The starting design is a 123-residue nanobody set against a YlxR domain-containing protein from Helicobacter.

Target sequence: MPSSLSSRHFCSSKSVRMCVGCRKRFLQPELLRLAVLDSSVVAFGGVGRSFYFCKECLTSEKVILKALARYKSLTDKPKNLQEIQEIAKEWKK

Starting nanobody: QVQLVESGGGLVQAGGSLRLSCAASESLSDSTYVGWFRQAPGPEREFVATILLSTGRTYYRNSVKGRFTISRDNAKNTVYLQMNNMKPEDTAVYYCAAWDVFGGGGGGNQAYWGQGTQVTVSS

Modelled complex:
Amino acid sequence: MPSSLSSRHFCSSKSVRMCVGCRKRFLQPELLRLAVLDSSVVAFGGVGRSFYFCKECLTSEKVILKALARYKSLTDKPKNLQEIQEIAKEWKK
Amino acid sequence: QVQLVESGGGLVQAGGSLRLSCAASESLSDSTYVGWFRQAPGPEREFVATILLSTGRTYYRNSVKGRFTISRDNAKNTVYLQMNNMKPEDTAVYYCAAWDVFGGGGGGNQAYWGQGTQVTVSS
Repeated sequence: MPSSLSSRHFCSSKSVRMCVGCRKRFLQPELLRLAVLDSSVVAFGGVGRSFYFCKECLTSEKVILKALARYKSLTDKPKNLQEIQEIAKEWKK
Repeated sequence: QVQLVESGGGLVQAGGSLRLSCAASESLSDSTYVGWFRQAPGPEREFVATILLSTGRTYYRNSVKGRFTISRDNAKNTVYLQMNNMKPEDTAVYYCAAWDVFGGGGGGNQAYWGQGTQVTVSS
């Protein structure tokens, strides 16, 4: 097998995206895709500004909160953390 | 195929109330958001409110918080948007949408959309 990064980039129909927590790249199905809808975070459904977290970053409240700092419309970061944690629980199911 | 049908739109005077309904043709999974978006003249649909069926947690656009309430009746596969103290800027076509936390649309993340219902608030 060629290096896993090489093969996946050339042969995959799936996109590669960056986790906003650790800034590492993953295949899109390996990431939770979220959306900013006004001041709330929900799972992405085709509308809203989207961003991604990997499974590892979703286990760290500090990492999540630090990543949310870039989203100015999210004025209540503790609320948004709780929103993300609940979505992550559904996603891992 | 899930179909969403909105009803309850119409003309209302400023300060008035309307209740929108979004009926799903079949039961939606618990991992589903059901929500409302609106479109005034212009290219983008604006988020209004959504509810996550598994937790019952509700989410609102700040400009409607305290005036609009989203709720559900699981026995009827229906989600409601109660709109109180309406303002002219609430005038739009309101769309019901449903989408899954898992991204049943995967990387495409597709939502089911209703056809829309017109809401007009006159001064």

All structures and binding effects described here are inferred by computation, not observed. Residues are numbered sequentially along each chain, not by an antibody scheme.

The nanobody lies across a strand, its flanking loops and a helix of the target. Y33 in CDR1 and W99 in CDR3 hydrogen-bond to the backbone of target A43, while Y59 in CDR2 rests on target S40, V42 and E83. Along the target's helix, binder R57 forms a salt bridge with E86, binder S54 hydrogen-bonds to E90, and binder V101 and F102 lie against E90 and W91. The framework also takes part: its F37, F47 and W113 cover target L37 and V47, and its R61 and N62 hold target D38.

Each step makes several replacements in the binder and is compared with the baseline, the best design up to that point.

Is D30S+L52F+D100S a good idea or a bad one for binding? A good one: predicted affinity rises, and this becomes the baseline. In CDR2, L52 had no steady contact, whereas F52 reaches target I87 and E90. In CDR1, S30 gains a hydrogen bond to target E90, while position 100 still only grazes target A43. A ring covering the helix and the removal of two negative charges facing an acidic site could both help, but the pose also shifts, so the credit cannot be divided.

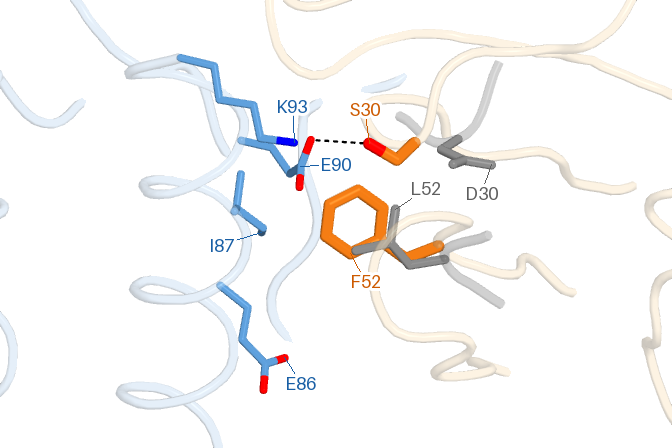
L52F and D30S beside target E86, I87, E90 and K93, with old side chains in gray, new ones in orange and target residues in blue. These views use one predicted model apiece and draw its polar contacts as dashes; the description keeps to bonds found in a majority of the models.

Does the Y33R+F52E+S54A variant bind more tightly or more loosely than the baseline? Far more loosely, by prediction, and it is discarded. The model cannot place it with confidence, so there are no new contacts to read. Previously Y33 and F52 covered target V42, A43 and I87 between them, and S54 hydrogen-bonded to target E90. Charged side chains probably suit that nonpolar patch poorly, especially a glutamate beside the target's own glutamates.

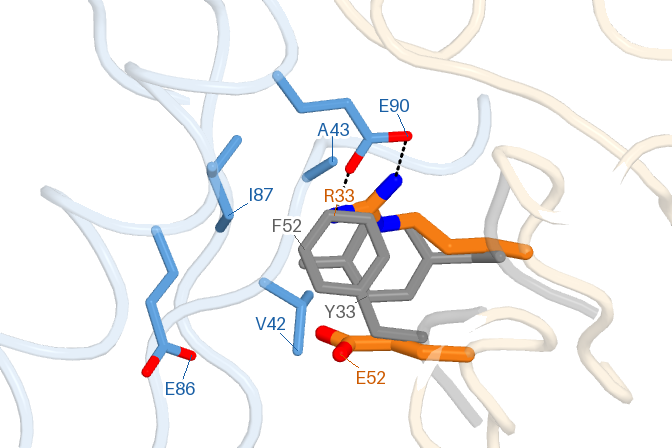
Y33R and F52E with target V42, A43, E86, I87 and E90.

If we make Y33F+F102S+G105R, do we lose affinity? No, we are predicted to gain it, and all three replacements carry forward. F33 gives up tyrosine's hydrogen bond to target A43 but stays on V42, A43 and I87, a patch that may prefer a purely nonpolar ring. Binder F52 now also reaches target E86. In CDR3, S102 loses most of the old ring's contact with target E90 and W91, and R105 finds no steady partner, though its charge could complement the acidic site.

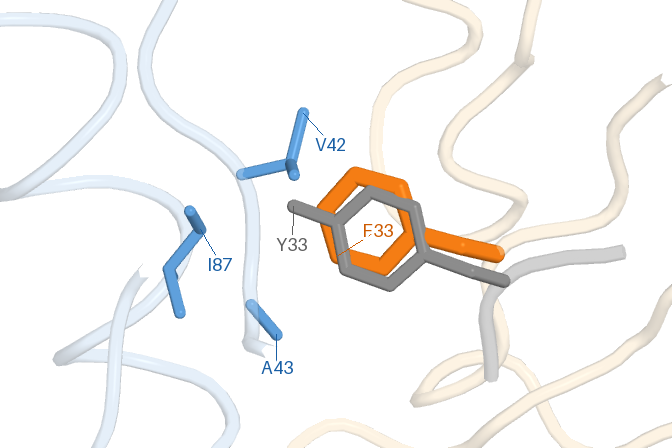
Y33F against target V42, A43 and I87.

How about S30P+F33Y+A111N: good or bad for binding? Bad; modelled binding drops, and the baseline stays. Y33 recovers its hydrogen bond to target A43, and N111 in CDR3 adds one to the backbone of target G45. However, P30 loses serine's light touch on target E90, and binder F52 comes away from target E86 and I87. The added hydrogen bonds apparently do not repay the lost packing.

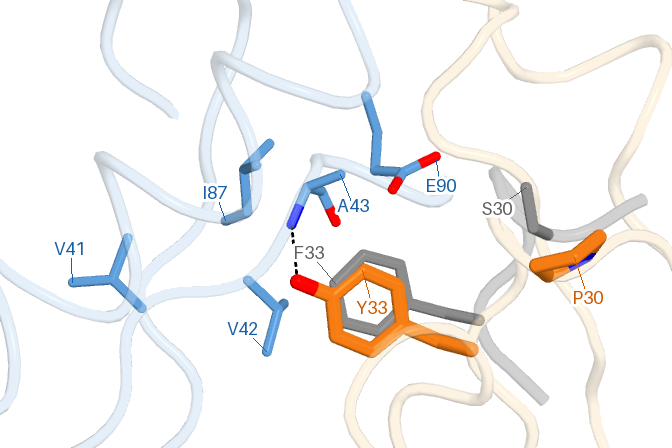
F33Y and S30P near target V42, A43, I87 and E90.

Would S54N+Y59T bind the target more tightly or more loosely? Neither; it is predicted to bind about as well, and it is not adopted. N54 keeps serine's hydrogen bond and packing with target E90. The short T59 retains target S40 but no longer reaches V42 or E83, while binder T55 gains a hydrogen bond to target E86. This suggests that a ring at 59 is dispensable.

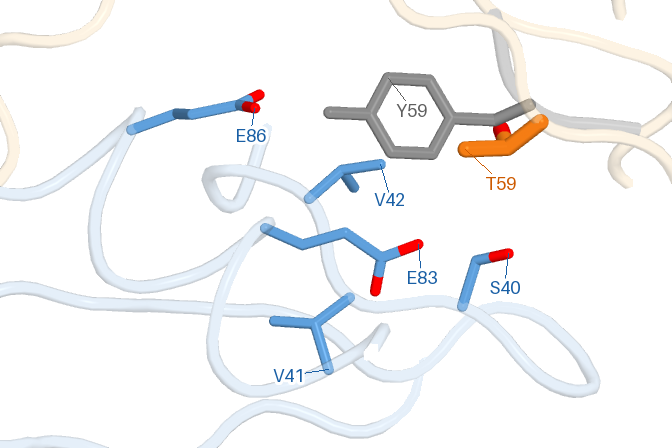
Y59T beside target S40, V42 and E83.

Does Y59F+S100N+N109E cost us affinity? No, computed affinity holds about level, so the baseline is unchanged. F59 covers target S40, V42 and E83 just as tyrosine did, implying that the hydroxyl adds little. In CDR3, N100 merely brushes target A43 and F44, and E109 settles against F44, with no evident net benefit.

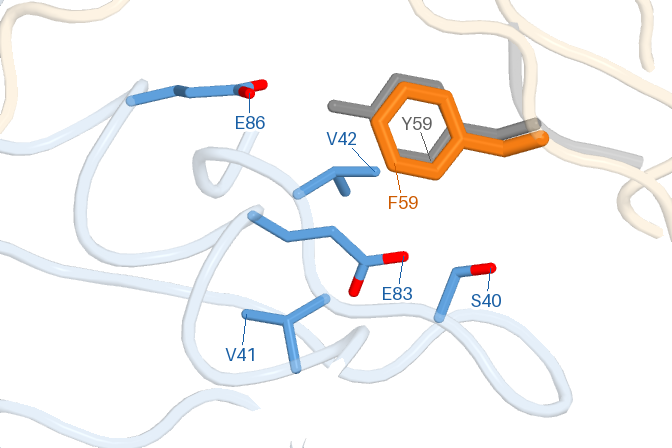
Y59F with target S40, V42 and E83.

Good idea or bad idea: Y59L+S102F? Good idea; predicted affinity rises, and this is the new baseline. L59 lets go of target V42 but keeps S40 and E83. The restored F102 lies against target W91, which serine hardly reached. Nearby, binder T55 and R57 gain contacts with target E86. Pairing two aromatic rings is a plausible source of the gain, though the leucine may also let CDR2 settle better.

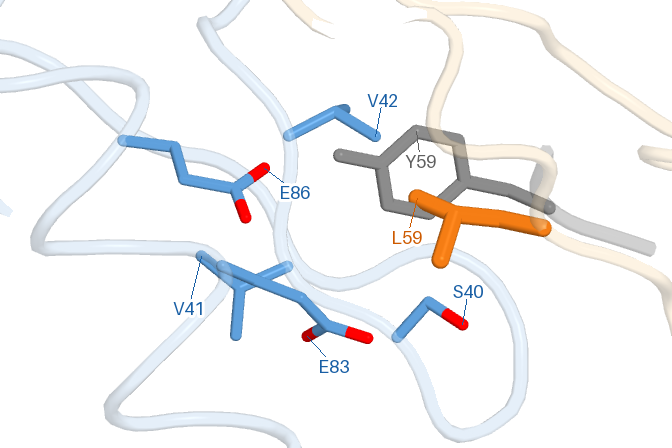
Y59L next to target S40, V42 and E83.

Compared with the baseline, is S30T+S31M+F102L a tighter or a looser binder? Much looser in the prediction, so it is dropped. Both CDR1 serines lightly touched target E90, and neither T30 nor M31 holds a steady contact. L102 still meets target W91, but the pose shifts, breaking the hydrogen bonds from binder T55 and R57 to target E86 and Q82. The damage may lie in that rearrangement, which cannot be pinned on one replacement.

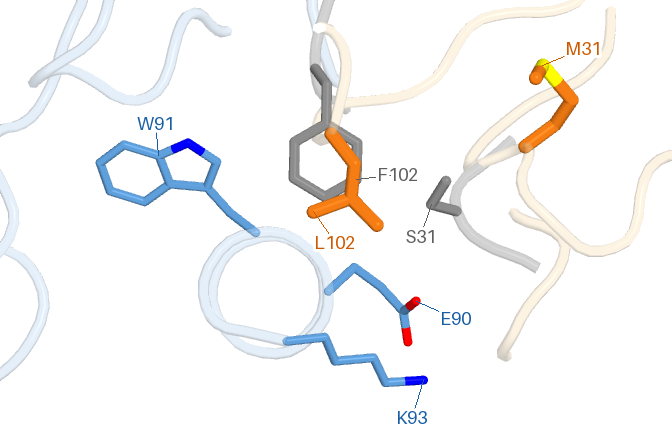
F102L and S31M near target E90, W91 and K93.

If we make S30R+S31D+F33Y, do we give up affinity? Yes, modelled affinity falls, and the baseline stands. R30 forms a salt bridge with target E90 but also comes close to the like-charged target K93, and D31 puts an acid against E90. Y33 hydrogen-bonds to target E83, while binder T55 loses its hydrogen bond and R57 its salt bridge to target E86. The new polar contacts seem a poor trade for the old ones.

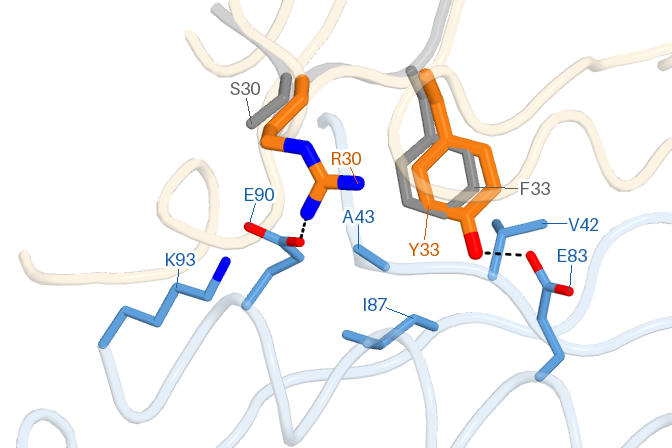
F33Y and S30R among target V42, A43, E83, I87, E90 and K93.

Is F52L+S100P good or bad for binding? Bad; predicted binding drops sharply, and neither replacement is kept. F52 spanned target E86, I87 and E90, but leucine reaches only E86, and binder S54 stops packing against target E90. P100 loses serine's faint contact with target A43 and F44. Reduced coverage of the helix is a likely cause, although proline may also distort CDR3.

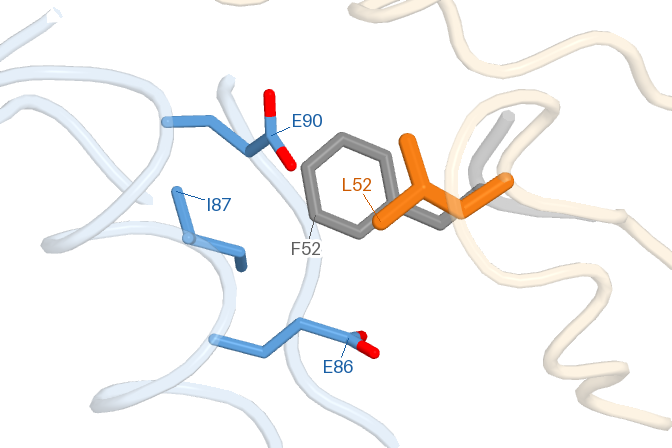
F52L against target E86, I87 and E90.

Does F33Y+Q110F hold the target more tightly or more loosely than the baseline does? More loosely, according to the model, so it is set aside. F110 in CDR3 spreads over target F44, G45 and G46, where glutamine only skimmed G45. Yet Y33 again bonds to target E83, and again binder T55 and R57 lose their polar links to target E86. Extra packing on the loop does not appear to make up for a looser hold on the helix.

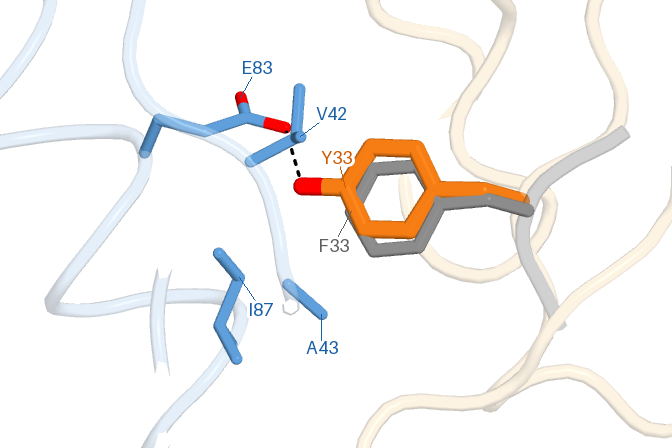
F33Y with target V42, A43, E83 and I87.

Do we lose affinity with F52W+G103S? Yes, a large loss is predicted, and the baseline remains. W52 touches the same target residues as phenylalanine, E86, I87 and E90, but binder S54 and T55 lose their hydrogen bonds to the helix. The larger ring may crowd its neighbors out of position. S103 gains only a glancing contact with target F44, and replacing glycine could also restrict CDR3.

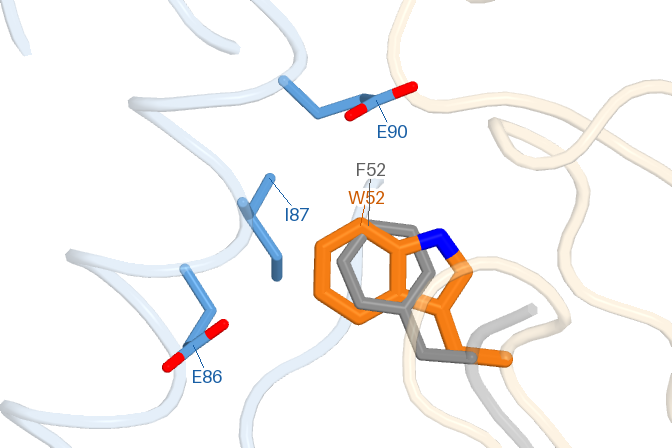
F52W beside target E86, I87 and E90.

What about S31G+S54L+L59I, a good idea or a bad one? A bad one; computed binding weakens, and it is not carried forward. G31 grazes target E90 much as serine did. L54 still lies against E90 but cannot hydrogen-bond to it, and I59 keeps target S40 while losing E83. Binder F52 also slips off target I87 and E90, so the weakening probably reflects a less snug CDR2 overall.

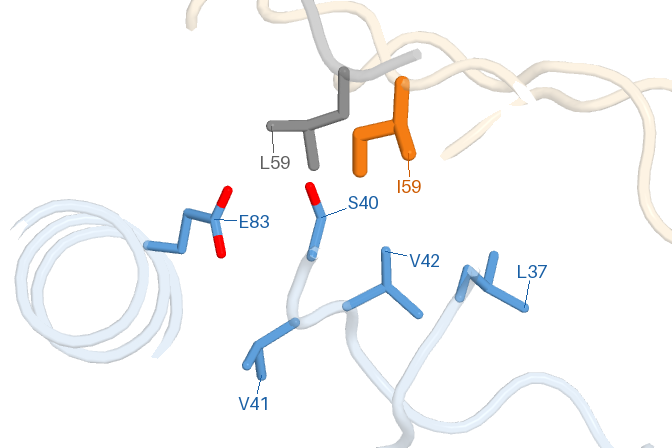
L59I near target L37, S40, V42 and E83.

Is the S30D+F33Y+L59Y variant tighter or looser than the baseline? Looser, by prediction, and it is rejected. These are all returns to starting residues. Y33 regains its hydrogen bond to target A43 and Y59 its contact with target V42, but D30 loses touch with target E90, perhaps through charge repulsion. Binder F52 no longer packs on target E86, and binder T55 loses its hydrogen bond there.

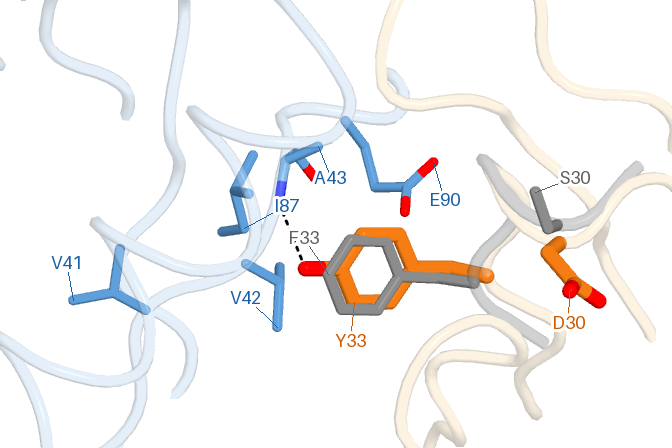
F33Y and S30D with target V42, A43, I87 and E90.

If we make S30D+F33Y+F52L, does affinity suffer? Yes, modelled affinity falls steeply, leaving the baseline in place. Y33 stays on target V42, A43 and I87, but neither D30 nor L52 has a steady contact. Binder T55 leaves target E86, and a new salt bridge from binder R57 to target E83 does not rescue the design. S30D+F33Y did less harm alongside L59Y, which points toward the loss of F52 as an added cost.

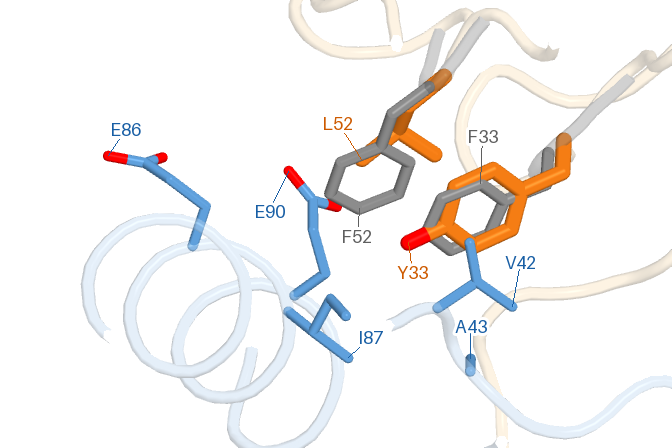
F33Y and F52L near target V42, A43, E86, I87 and E90.

Is F52Y+S100L+F102W a good or a bad move for binding? A bad one; predicted binding drops a long way, and it is discarded. Y52 only skims target E86 and E90 and loses I87. W102 leaves target W91 and scarcely touches E90, while L100 just brushes target A43. Both new rings make less contact than the phenylalanines did, suggesting that fit matters more here than size.

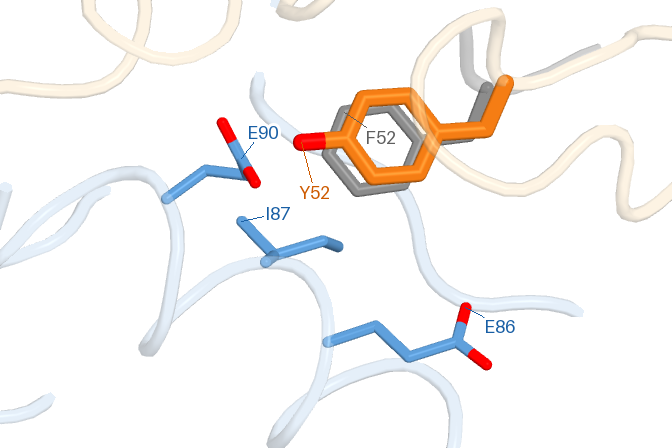
F52Y with target E86, I87 and E90.

Would L59F+F102Y bind more tightly or more loosely? Neither; it is expected to bind about as well, and the baseline is retained. F59 adds contact with target V42, and Y102 stays on target W91 while hydrogen-bonding to the backbone of E90. Against that, framework R61 loses its salt bridge with target D38. The gains and losses may cancel, and both positions appear to have some latitude.

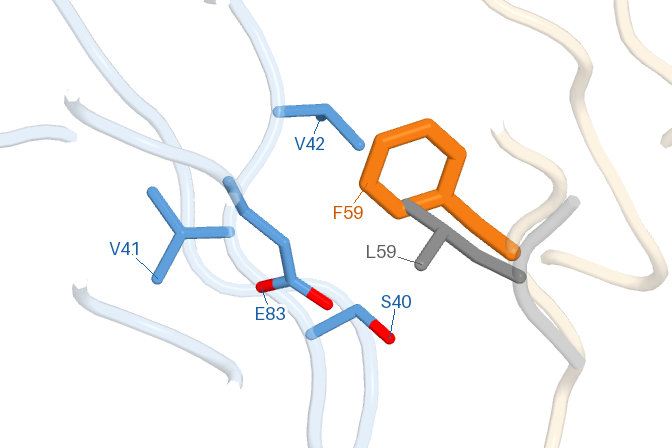
L59F against target S40, V42 and E83.

Does making F52H+S54R+T55R lose us affinity? Yes, computed affinity falls heavily, and none of these is kept. The charges look well matched: H52 hydrogen-bonds to target E90, R54 forms a salt bridge with E90, and R55 forms one with target E83. But position 52 no longer covers target E86 or I87, the pose shifts, and binder F33 leaves target V42. Exposed salt bridges compete with water, and probably cannot replace that packing.

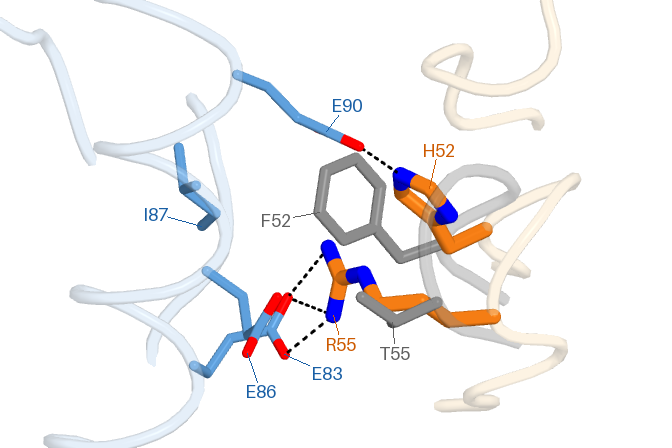
F52H and T55R beside target E83, E86, I87 and E90.

And F52Y+S100F+F102N, good idea or bad? Bad; predicted binding declines, so the baseline holds. Y52 lies on target E86 and I87 but loses E90, and binder T55 loses its hydrogen bond to E86. F100 barely reaches target A43. N102 keeps contact with target W91 and hydrogen-bonds to the backbone of E90 and K92, which may be why this does less harm than F52Y+S100L+F102W.

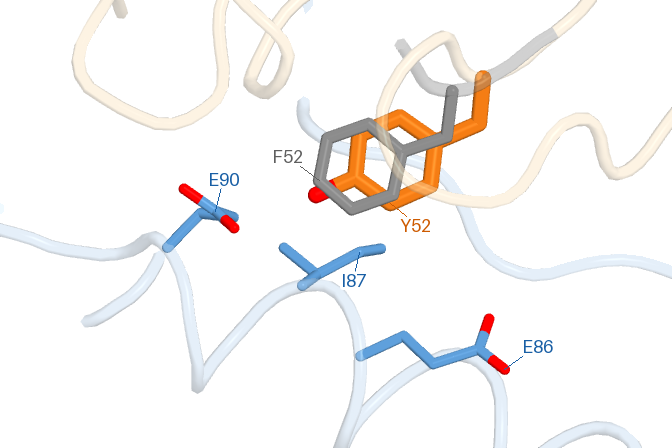
F52Y near target E86, I87 and E90.

The best design overall is the baseline set by Y59L+S102F. It differs from the start by D30S+Y33F+L52F+Y59L+D100S+G105R, has a confidently modelled interface, and is predicted to bind far better than the starting nanobody.

Final nanobody: QVQLVESGGGLVQAGGSLRLSCAASESLSSSTFVGWFRQAPGPEREFVATIFLSTGRTLYRNSVKGRFTISRDNAKNTVYLQMNNMKPEDTAVYYCAAWSVFGGRGGGNQAYWGQGTQVTVSS

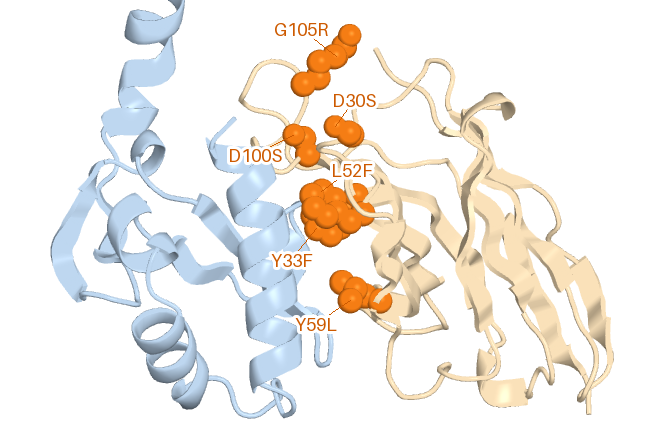
The whole final complex, with the target in pale blue, the binder in pale orange and side chains that differ from the start as orange spheres.

The predictions favor a binder that covers the target's nonpolar patch of V42, A43 and I87 and surrounds it with well-placed polar contacts. Phenylalanine at binder positions 33 and 52 is the clearest preference. Every step that replaces either one fares worse, although each also changes something else. Binder W99 and V101 complete this core. Phenylalanine at 102 suits target W91, with tyrosine apparently tolerated. Position 59 is more forgiving: leucine is kept, but aromatic rings and threonine also appear in designs that hold level.

On the target's acidic helix, the predictions favor a small hydrogen-bonding side chain at binder 54 for E90, T55 for E86, and R57 for E86 and Q82. Serine is retained at 30, 31 and 100. In the framework, which no step alters, F37, F47 and W113 cover target L37 and V47, while R61 and N62 hold target D38 and S39.

The choices to avoid, by these predictions, are a hydroxyl or charge at 33, a smaller, larger or more polar side chain at 52, and acids in CDR1 near target E90. New hydrogen bonds and salt bridges are not favored when they come at the expense of the core packing or of CDR2's hold on target E86.